The nanobody in this run covered a patch of the bacterial toxin YoeB formed mainly by a strand near the N terminus and the helix that follows it. The strand offered backbone groups for hydrogen bonding, and the helix presented aromatic, aliphatic and polar side chains.

Target sequence: MRDVRFRPTGWEDYLYWQTTNKQLAKKINRLISEIQRDPFTGIGKPEPLKGDLSGYWSRRIDDEHRLVYRADDKQVVIIKARYHY

Starting nanobody: EVQLVESGGGVVQPGGSLRLSCAASGFTISRYVMYWYRQAAGIERELIASILVSGITAYVKSVKGRFTISRDNSENTMYLQMNSLRAEDTGLYYCAKNQYPATEDVPFSPDLADYWGQGTLVTVSS

Predicted structure:
């Protein structure tokens, strides 16, 4: 099971949802759990990102918001959990 | 060494207003996400508002539009302006400090806050 870490902006986004939207916070936790097991397939339409975000992936939280992360065999790093990239 | 001291609680009629203060010492308030929680009798403490290091504020639905969290970094103090108070707002109000500064990468943790104040009582009754 991969360790999960947050970059500062990802952590602030995460805390925002923990305060404002319990249902969406649960969805984000589910997405993180899925990424820990299998970073590149599963729920939320995982997509590789391009350009300045090459090496990162995105999963859909809802119509407006995306979870942006990178992963290797040892860890998942969340960089954003609010808005589009 | 870390201390959080709430004040400003009292008795107020429905529809009234109160402003709570949270004076912090032992750390710089602007480096951490800060929280307000409340606890009614017989109920677990609930998170009601947060202020992020970026200055973004967040509220639970039951207080959004009525309560405003703010901070004064020069005074190292956080505030909660409570307007349009209702009987169900009665309880002990606590401020709390997030465990990690927002400037560092953060391990995933179930615990948000590591330090709490002693609380200030708000009673909304006629």
């Amino acid at each position: 099971m991969r360790d999960v870490r947050f970059r500062p902006t990802g952590w602030e986004d995460y805390l925002y949802w923990q305060t404002t939207n319990k249902q969406l916070a649960k969805k984000i936790n589910r997405l993180i759990s899925e990424i820990q097991r299998d970073p590149f397939t599963g729920i939320g339409k995982p997509e590789p990102l391009k350009g300045d975000l090459s090496g990162y992936w995105s999963r859909r939280i809802d119509d407006e918001h995306r979870l942006v992360y990178r992963a290797d065999d040892k860890q998942v790093v969340i960089i954003k959990a609010r808005y589009h990239y | 060494e870390v201390q959080l001291v709430e004040s400003g609680g009292g008795v107020v009629q429905p529809g009234g207003s109160l402003r709570l203060s949270c004076a912090a010492s032992g750390f710089t308030i602007s480096r951490y996400v800060m929280y307000w929680y409340r606890q009614a009798a017989g109920i677990e403490r609930e998170l009601i508002a947060s202020i992020l290091v970026s200055g973004i504020t967040a509220y639970v639905k039951s207080v959004k539009g009525r309560f405003t969290i703010s901070r004064d970094n020069s005074e190292n103090t956080m505030y909660l302006q409570m307007n349009s108070l209702r009987a169900e707002d009665t309880g002990l109000y606590y401020c709390a400090k997030n465990q990690y500064p927002a400037t560092e990468d953060v391990p995933f943790s179930p615990d948000l806050a590591d330090y709490w104040g002693q609380g200030t009582l708000v009673t909304v009754s006629s």

Residues are numbered sequentially along each chain, not by an antibody scheme. All structures were modeled, so every effect on binding is a prediction rather than a measurement.

At the start, the binder's CDR3 ran along the target strand, where its Asp105 formed a salt bridge with target Arg7. Val33 of CDR1, framework Leu47 and several CDR2 residues met the target helix between Glu12 and Thr19.

The first trial, V106E in CDR3, made predicted binding far weaker. Binder Val106 had shared a backbone hydrogen bond with target Phe6 and rested against target Trp11. The glutamate variant could not be placed reliably, suggesting that this site suited a compact, nonpolar side chain. The starting design was retained.

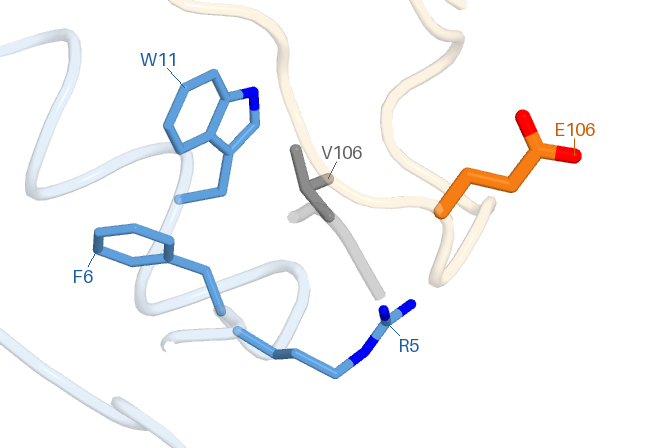
V106E, laid onto the earlier design's pose, with the old side chain in gray, the new one in orange and target Arg5, Phe6 and Trp11 in blue. These views use one predicted model apiece and draw its polar contacts as dashes; the text goes by what most predictions agree on, which may be fewer bonds.

With T103G, also in CDR3, predicted affinity increased, and this became the best design so far. Threonine and glycine both only grazed target Pro8, so the contacts did not explain the gain. Glycine may have let the loop bend more comfortably.

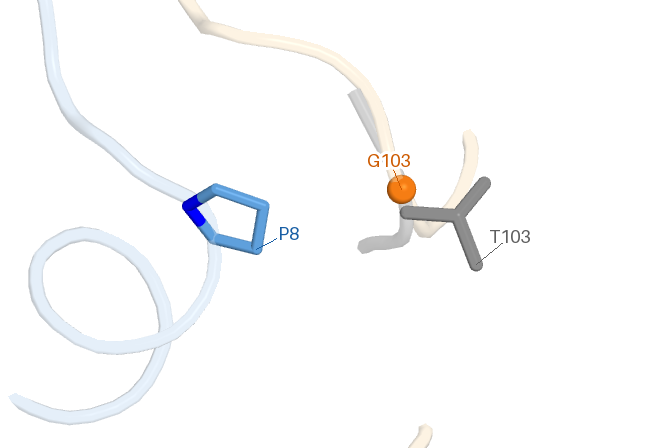
T103G beside target Pro8.

The CDR3 substitution P107K lowered predicted affinity and was not kept. Proline had lightly touched target Val4 and Arg5. Lysine also brushed target Asp3, but binder Phe108 lost its contact with target Ile32. In this loop, proline may have helped position its neighbor.

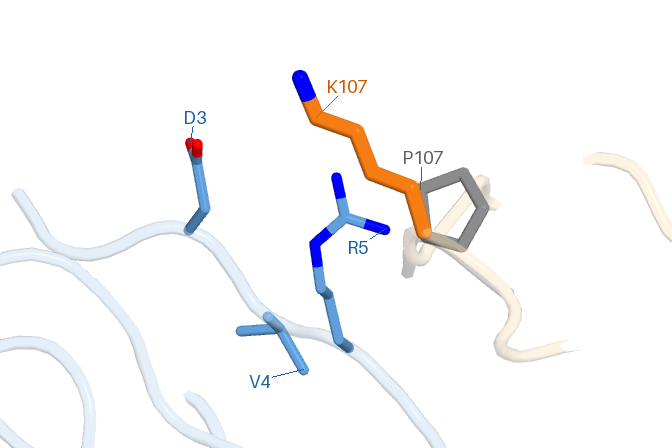
P107K near target Asp3, Val4 and Arg5.

With V106W, predicted binding was far weaker. Where valine had fitted against target Trp11, tryptophan gave no dependable binding arrangement. Its large ring system probably needed more room than the paired backbones allowed.

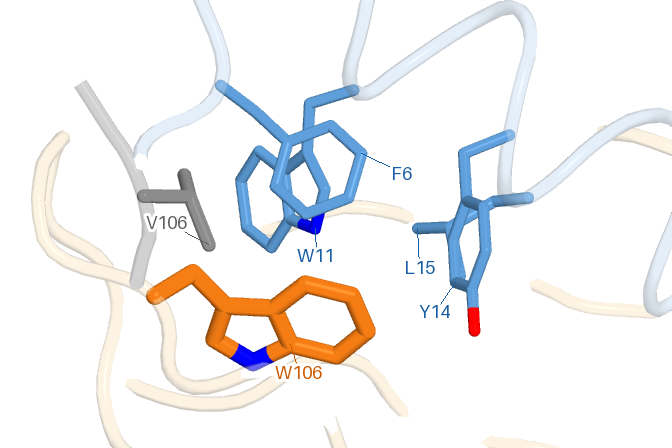
V106W with target Phe6, Trp11, Tyr14 and Leu15.

In CDR1, V33I sharply decreased predicted affinity. Binder Val33 had nestled against target Leu15, and adding a single methylene group left the complex uncertain. That suggested a tight fit against the helix.

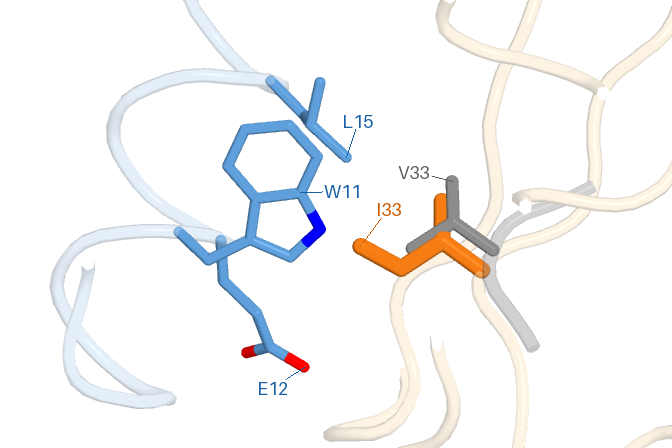
V33I facing target Trp11, Glu12 and Leu15.

Back in CDR3, F108V gave lower predicted affinity. The binder's phenyl ring had sat among target Val4, Phe6, Tyr14 and Ile32. Valine kept the backbone hydrogen bond to target Val4 but lost that packing, and binder Leu112 came away from target Gln18. Valine was apparently too short to fill this hydrophobic pocket.

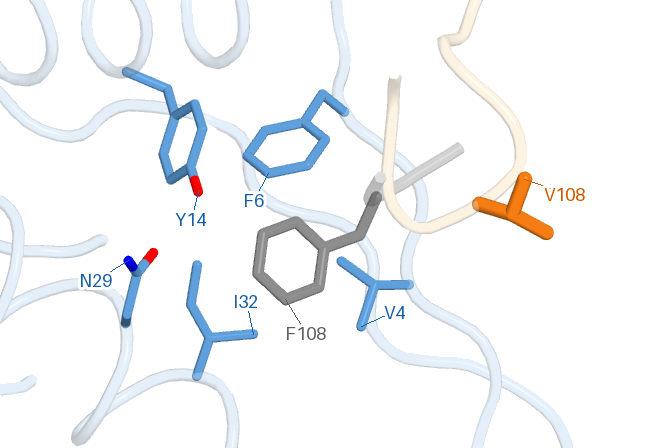
F108V among target Val4, Phe6, Tyr14, Asn29 and Ile32.

The P107E trial weakened predicted binding. Replacing proline with glutamate put a negative charge near target Asp3, and binder Phe108 again lost target Ile32. Repulsion may have contributed, but since lysine had also fared worse, the loss of proline's rigidity was a plausible shared cause in this design.

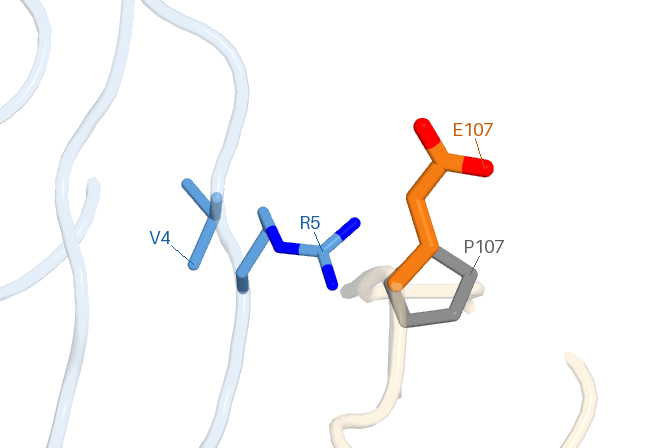
P107E beside target Val4 and Arg5.

V106F brought a large decrease in predicted affinity. Although aromatic rings can stack, no convincing pose replaced the one in which valine met target Trp11. As with tryptophan, bulk was the likely obstacle.

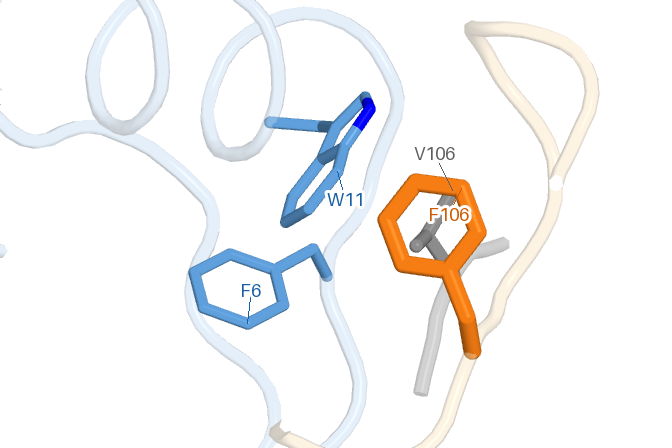
V106F near target Phe6 and Trp11.

With V106I, predicted affinity was also far lower. Isoleucine shares valine's branching and hydrophobicity, yet the contacts with target Phe6 and Trp11 could no longer be modeled with confidence. Every replacement tried here was larger than valine, which pointed to a strict size limit.

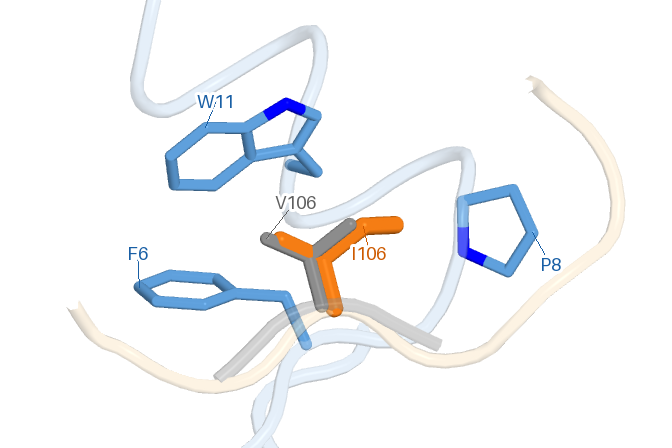
V106I with target Phe6, Pro8 and Trp11.

In CDR2, S50N decreased predicted affinity, so the T103G variant remained the best design so far. Serine had both hydrogen-bonded to target Thr19 and fitted closely against it, whereas asparagine kept only the bond. Binder Leu52 gained contact with target Leu15, and binder Leu112 traded target Gln18 for Trp11. The smaller serine probably allowed a better seat on the helix.

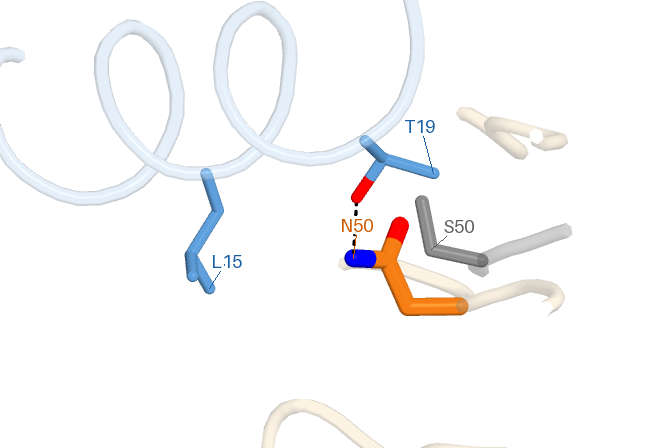
S50N near target Leu15 and Thr19.

F108E made predicted binding much weaker. Phenylalanine had filled the pocket lined by target Val4, Phe6, Tyr14 and Ile32, while glutamate yielded no reliable complex. Burying a charge among these largely nonpolar side chains probably cost more than leaving the pocket underfilled, as valine had.

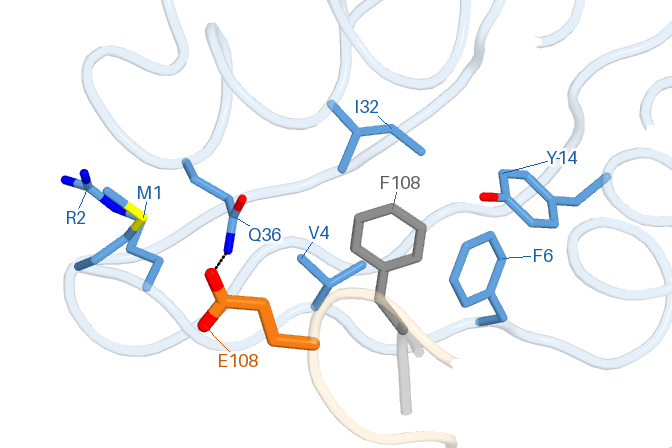
F108E with target Val4, Phe6, Tyr14 and Ile32 among its neighbors.

The next trial combined L52F, P107K, P110L and D111N, and predicted binding was stronger. All four substitutions were carried forward. In CDR2, leucine had lain against target Glu12, while phenylalanine also reached target Leu15 and Tyr16. In CDR3, Lys107 kept light contact with the target strand, Leu110 newly grazed target Tyr14 and Asn29, and Asn111, like the aspartate before it, made no lasting contact.

Elsewhere, binder Leu47 gained target Gln18 and binder Leu112 gained target Trp11 and Leu15, while binder Val53 and Ser54 lost their hydrogen bonds to target Glu12. Broader nonpolar coverage of the helix may have outweighed those bonds, but no single substitution could be credited.

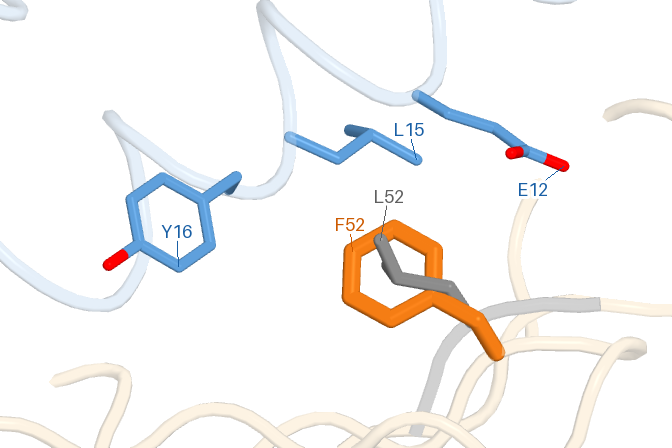
L52F beside target Glu12, Leu15 and Tyr16.

When F52L, A58H, N98M and D105Q were made together, predicted affinity decreased steeply, and none was kept. Beforehand, binder Phe52 had spread across the helix, Ala58 had sat against target Tyr16 and Thr19, Asn98 had skimmed target Trp11 and Leu15, and Asp105 had paired with target Arg7. The variant had no trustworthy pose. Crowding at the helix, removal of the aromatic ring and loss of the salt bridge were all possible causes that this trial could not separate.

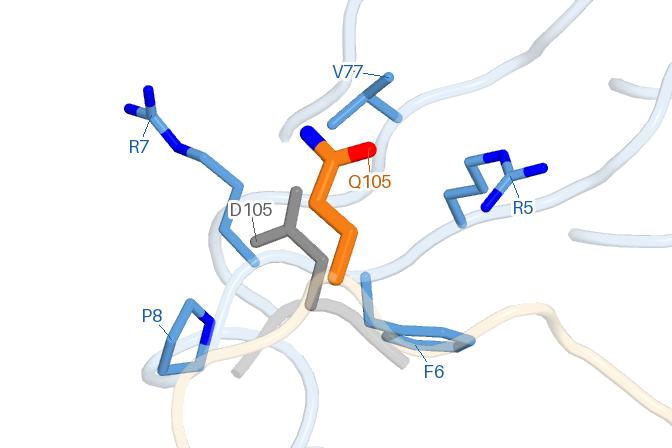
D105Q near target Arg5, Phe6, Arg7 and Pro8.

The combination of S50N, A58Y, G103F and F108S gave far lower predicted affinity and was discarded. It enlarged two binder side chains beside target Thr19, added a ring near target Pro8 and removed the ring from the hydrophobic pocket, leaving the binding arrangement unresolved. Earlier single substitutions made positions 50 and 108 likely contributors, though the added bulk at 58 and 103 may also have mattered.

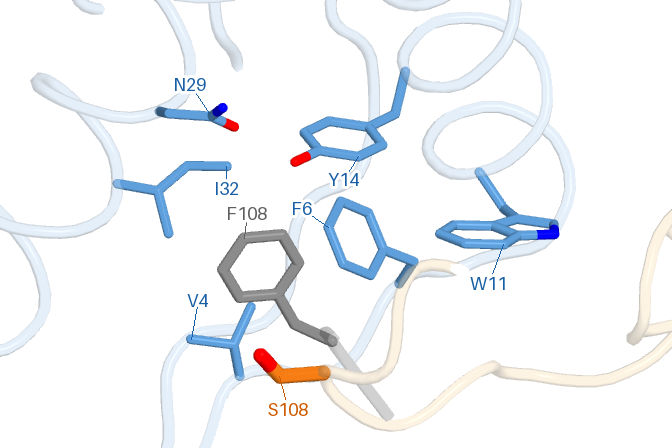
F108S among target Val4, Phe6, Trp11, Tyr14, Asn29 and Ile32.

With N98G, at the base of CDR3, predicted affinity was higher, making this the best design so far. Asparagine had only just reached target Trp11 and Leu15, and glycine made no persistent contact, so no new interaction accounted for the gain. Removing a polar side chain from beside this nonpolar surface, or freeing the loop's backbone, may have helped.

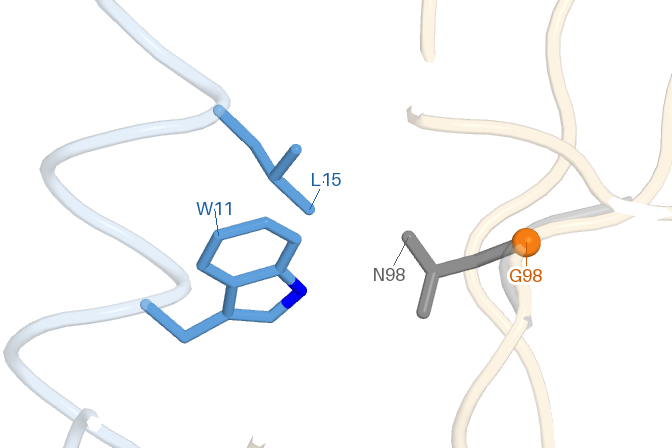
N98G near target Trp11 and Leu15.

The reversal K107P left predicted affinity about the same, and lysine stayed. Lysine had brushed target Val4, while proline brushed target Val4 and Arg5. Proline's earlier advantage therefore seemed to depend on the surrounding sequence, which had since changed in both CDR2 and CDR3.

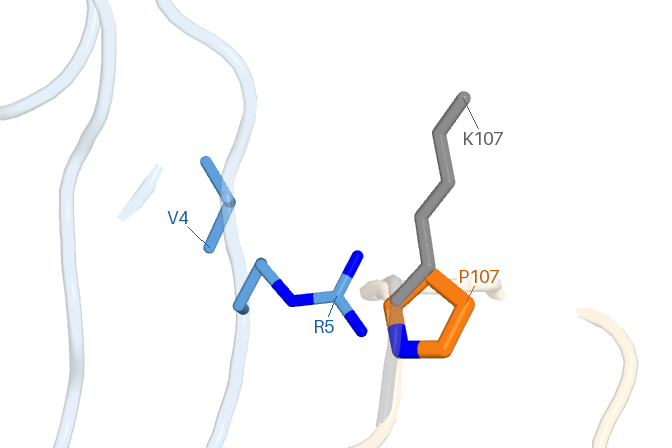
K107P beside target Val4 and Arg5.

After E104G in CDR3, predicted binding was essentially unchanged, and the substitution was not adopted. Glutamate and glycine each made only glancing contact with target Pro8, suggesting that this side chain contributed little to the interface.

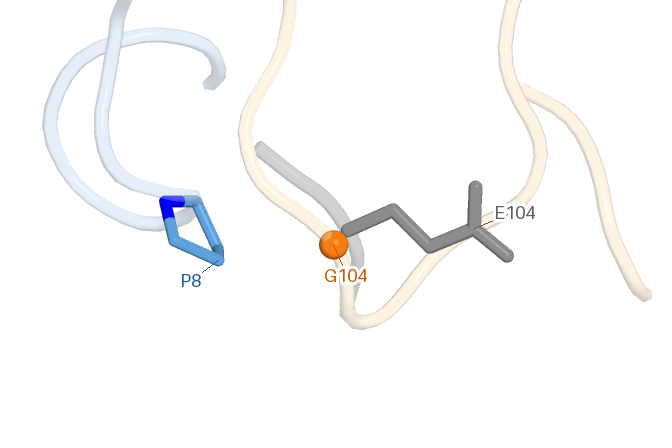
E104G beside target Pro8.

A trial of S50N, Y59H, E104M and L110S produced much weaker predicted binding. Binder Asn50 again kept the hydrogen bond to target Thr19 without serine's close fit. Binder His59 and Met104 made the same faint contacts as their predecessors, while Ser110 gave up leucine's light touch on target Tyr14 and Asn29.

The effects spread further: binder Val60 gained target Thr19 and binder Asp105 gained target Phe6, but binder Leu47 and Leu112 both lost target Gln18, and binder Phe108 lost target Ile32. This suggested a shift to a poorer seat on the target, although the blame could not be assigned to one substitution.

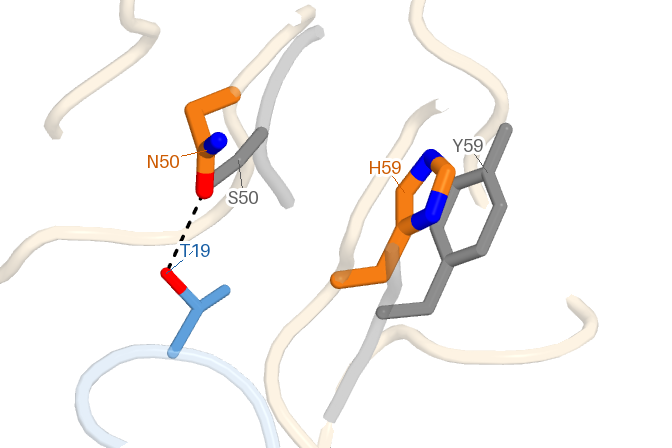
S50N and Y59H near target Thr19.

The best design overall carried L52F, N98G, T103G, P107K, P110L and D111N. Its predicted affinity was far higher than that of the starting nanobody, and its interface was modeled with confidence.

Final nanobody: EVQLVESGGGVVQPGGSLRLSCAASGFTISRYVMYWYRQAAGIERELIASIFVSGITAYVKSVKGRFTISRDNSENTMYLQMNSLRAEDTGLYYCAKGQYPAGEDVKFSLNLADYWGQGTLVTVSS

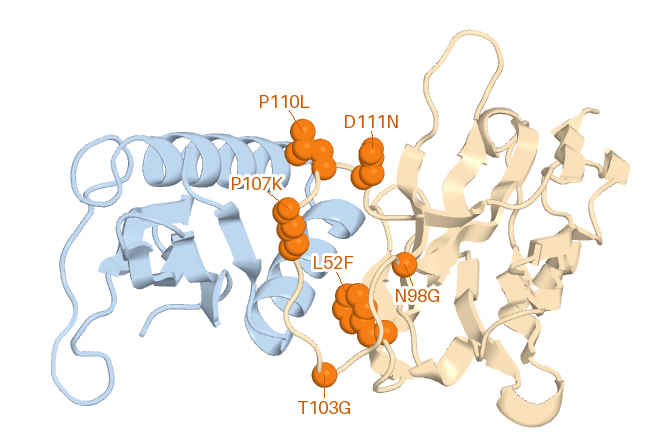
The whole final complex, with the target in pale blue, the binder in pale orange and the side chains that differ from the start as orange spheres.

Against this face of YoeB, the predictions favored a CDR3 that paired its backbone with the target strand through positions 106 and 108. They called for a compact valine at 106 against target Trp11 and a phenylalanine at 108 to fill the pocket of target Val4, Phe6, Tyr14 and Ile32. Binder Asp105 complemented target Arg5 and Arg7, though it was never tested alone.

Along the helix, the predictions favored a snug binder Val33 against target Leu15 and a small hydrogen-bonding Ser50 against target Thr19. Binder Leu47, Phe52, Ala58 and Leu112 supplied nonpolar cover, although their separate contributions were not isolated. Glycine was preferred at binder positions 98 and 103, where side chains had scarcely reached the target. The changes to avoid were extra bulk at 33, 50 or 106, a short side chain at 108, and a negative charge at 106 or 108.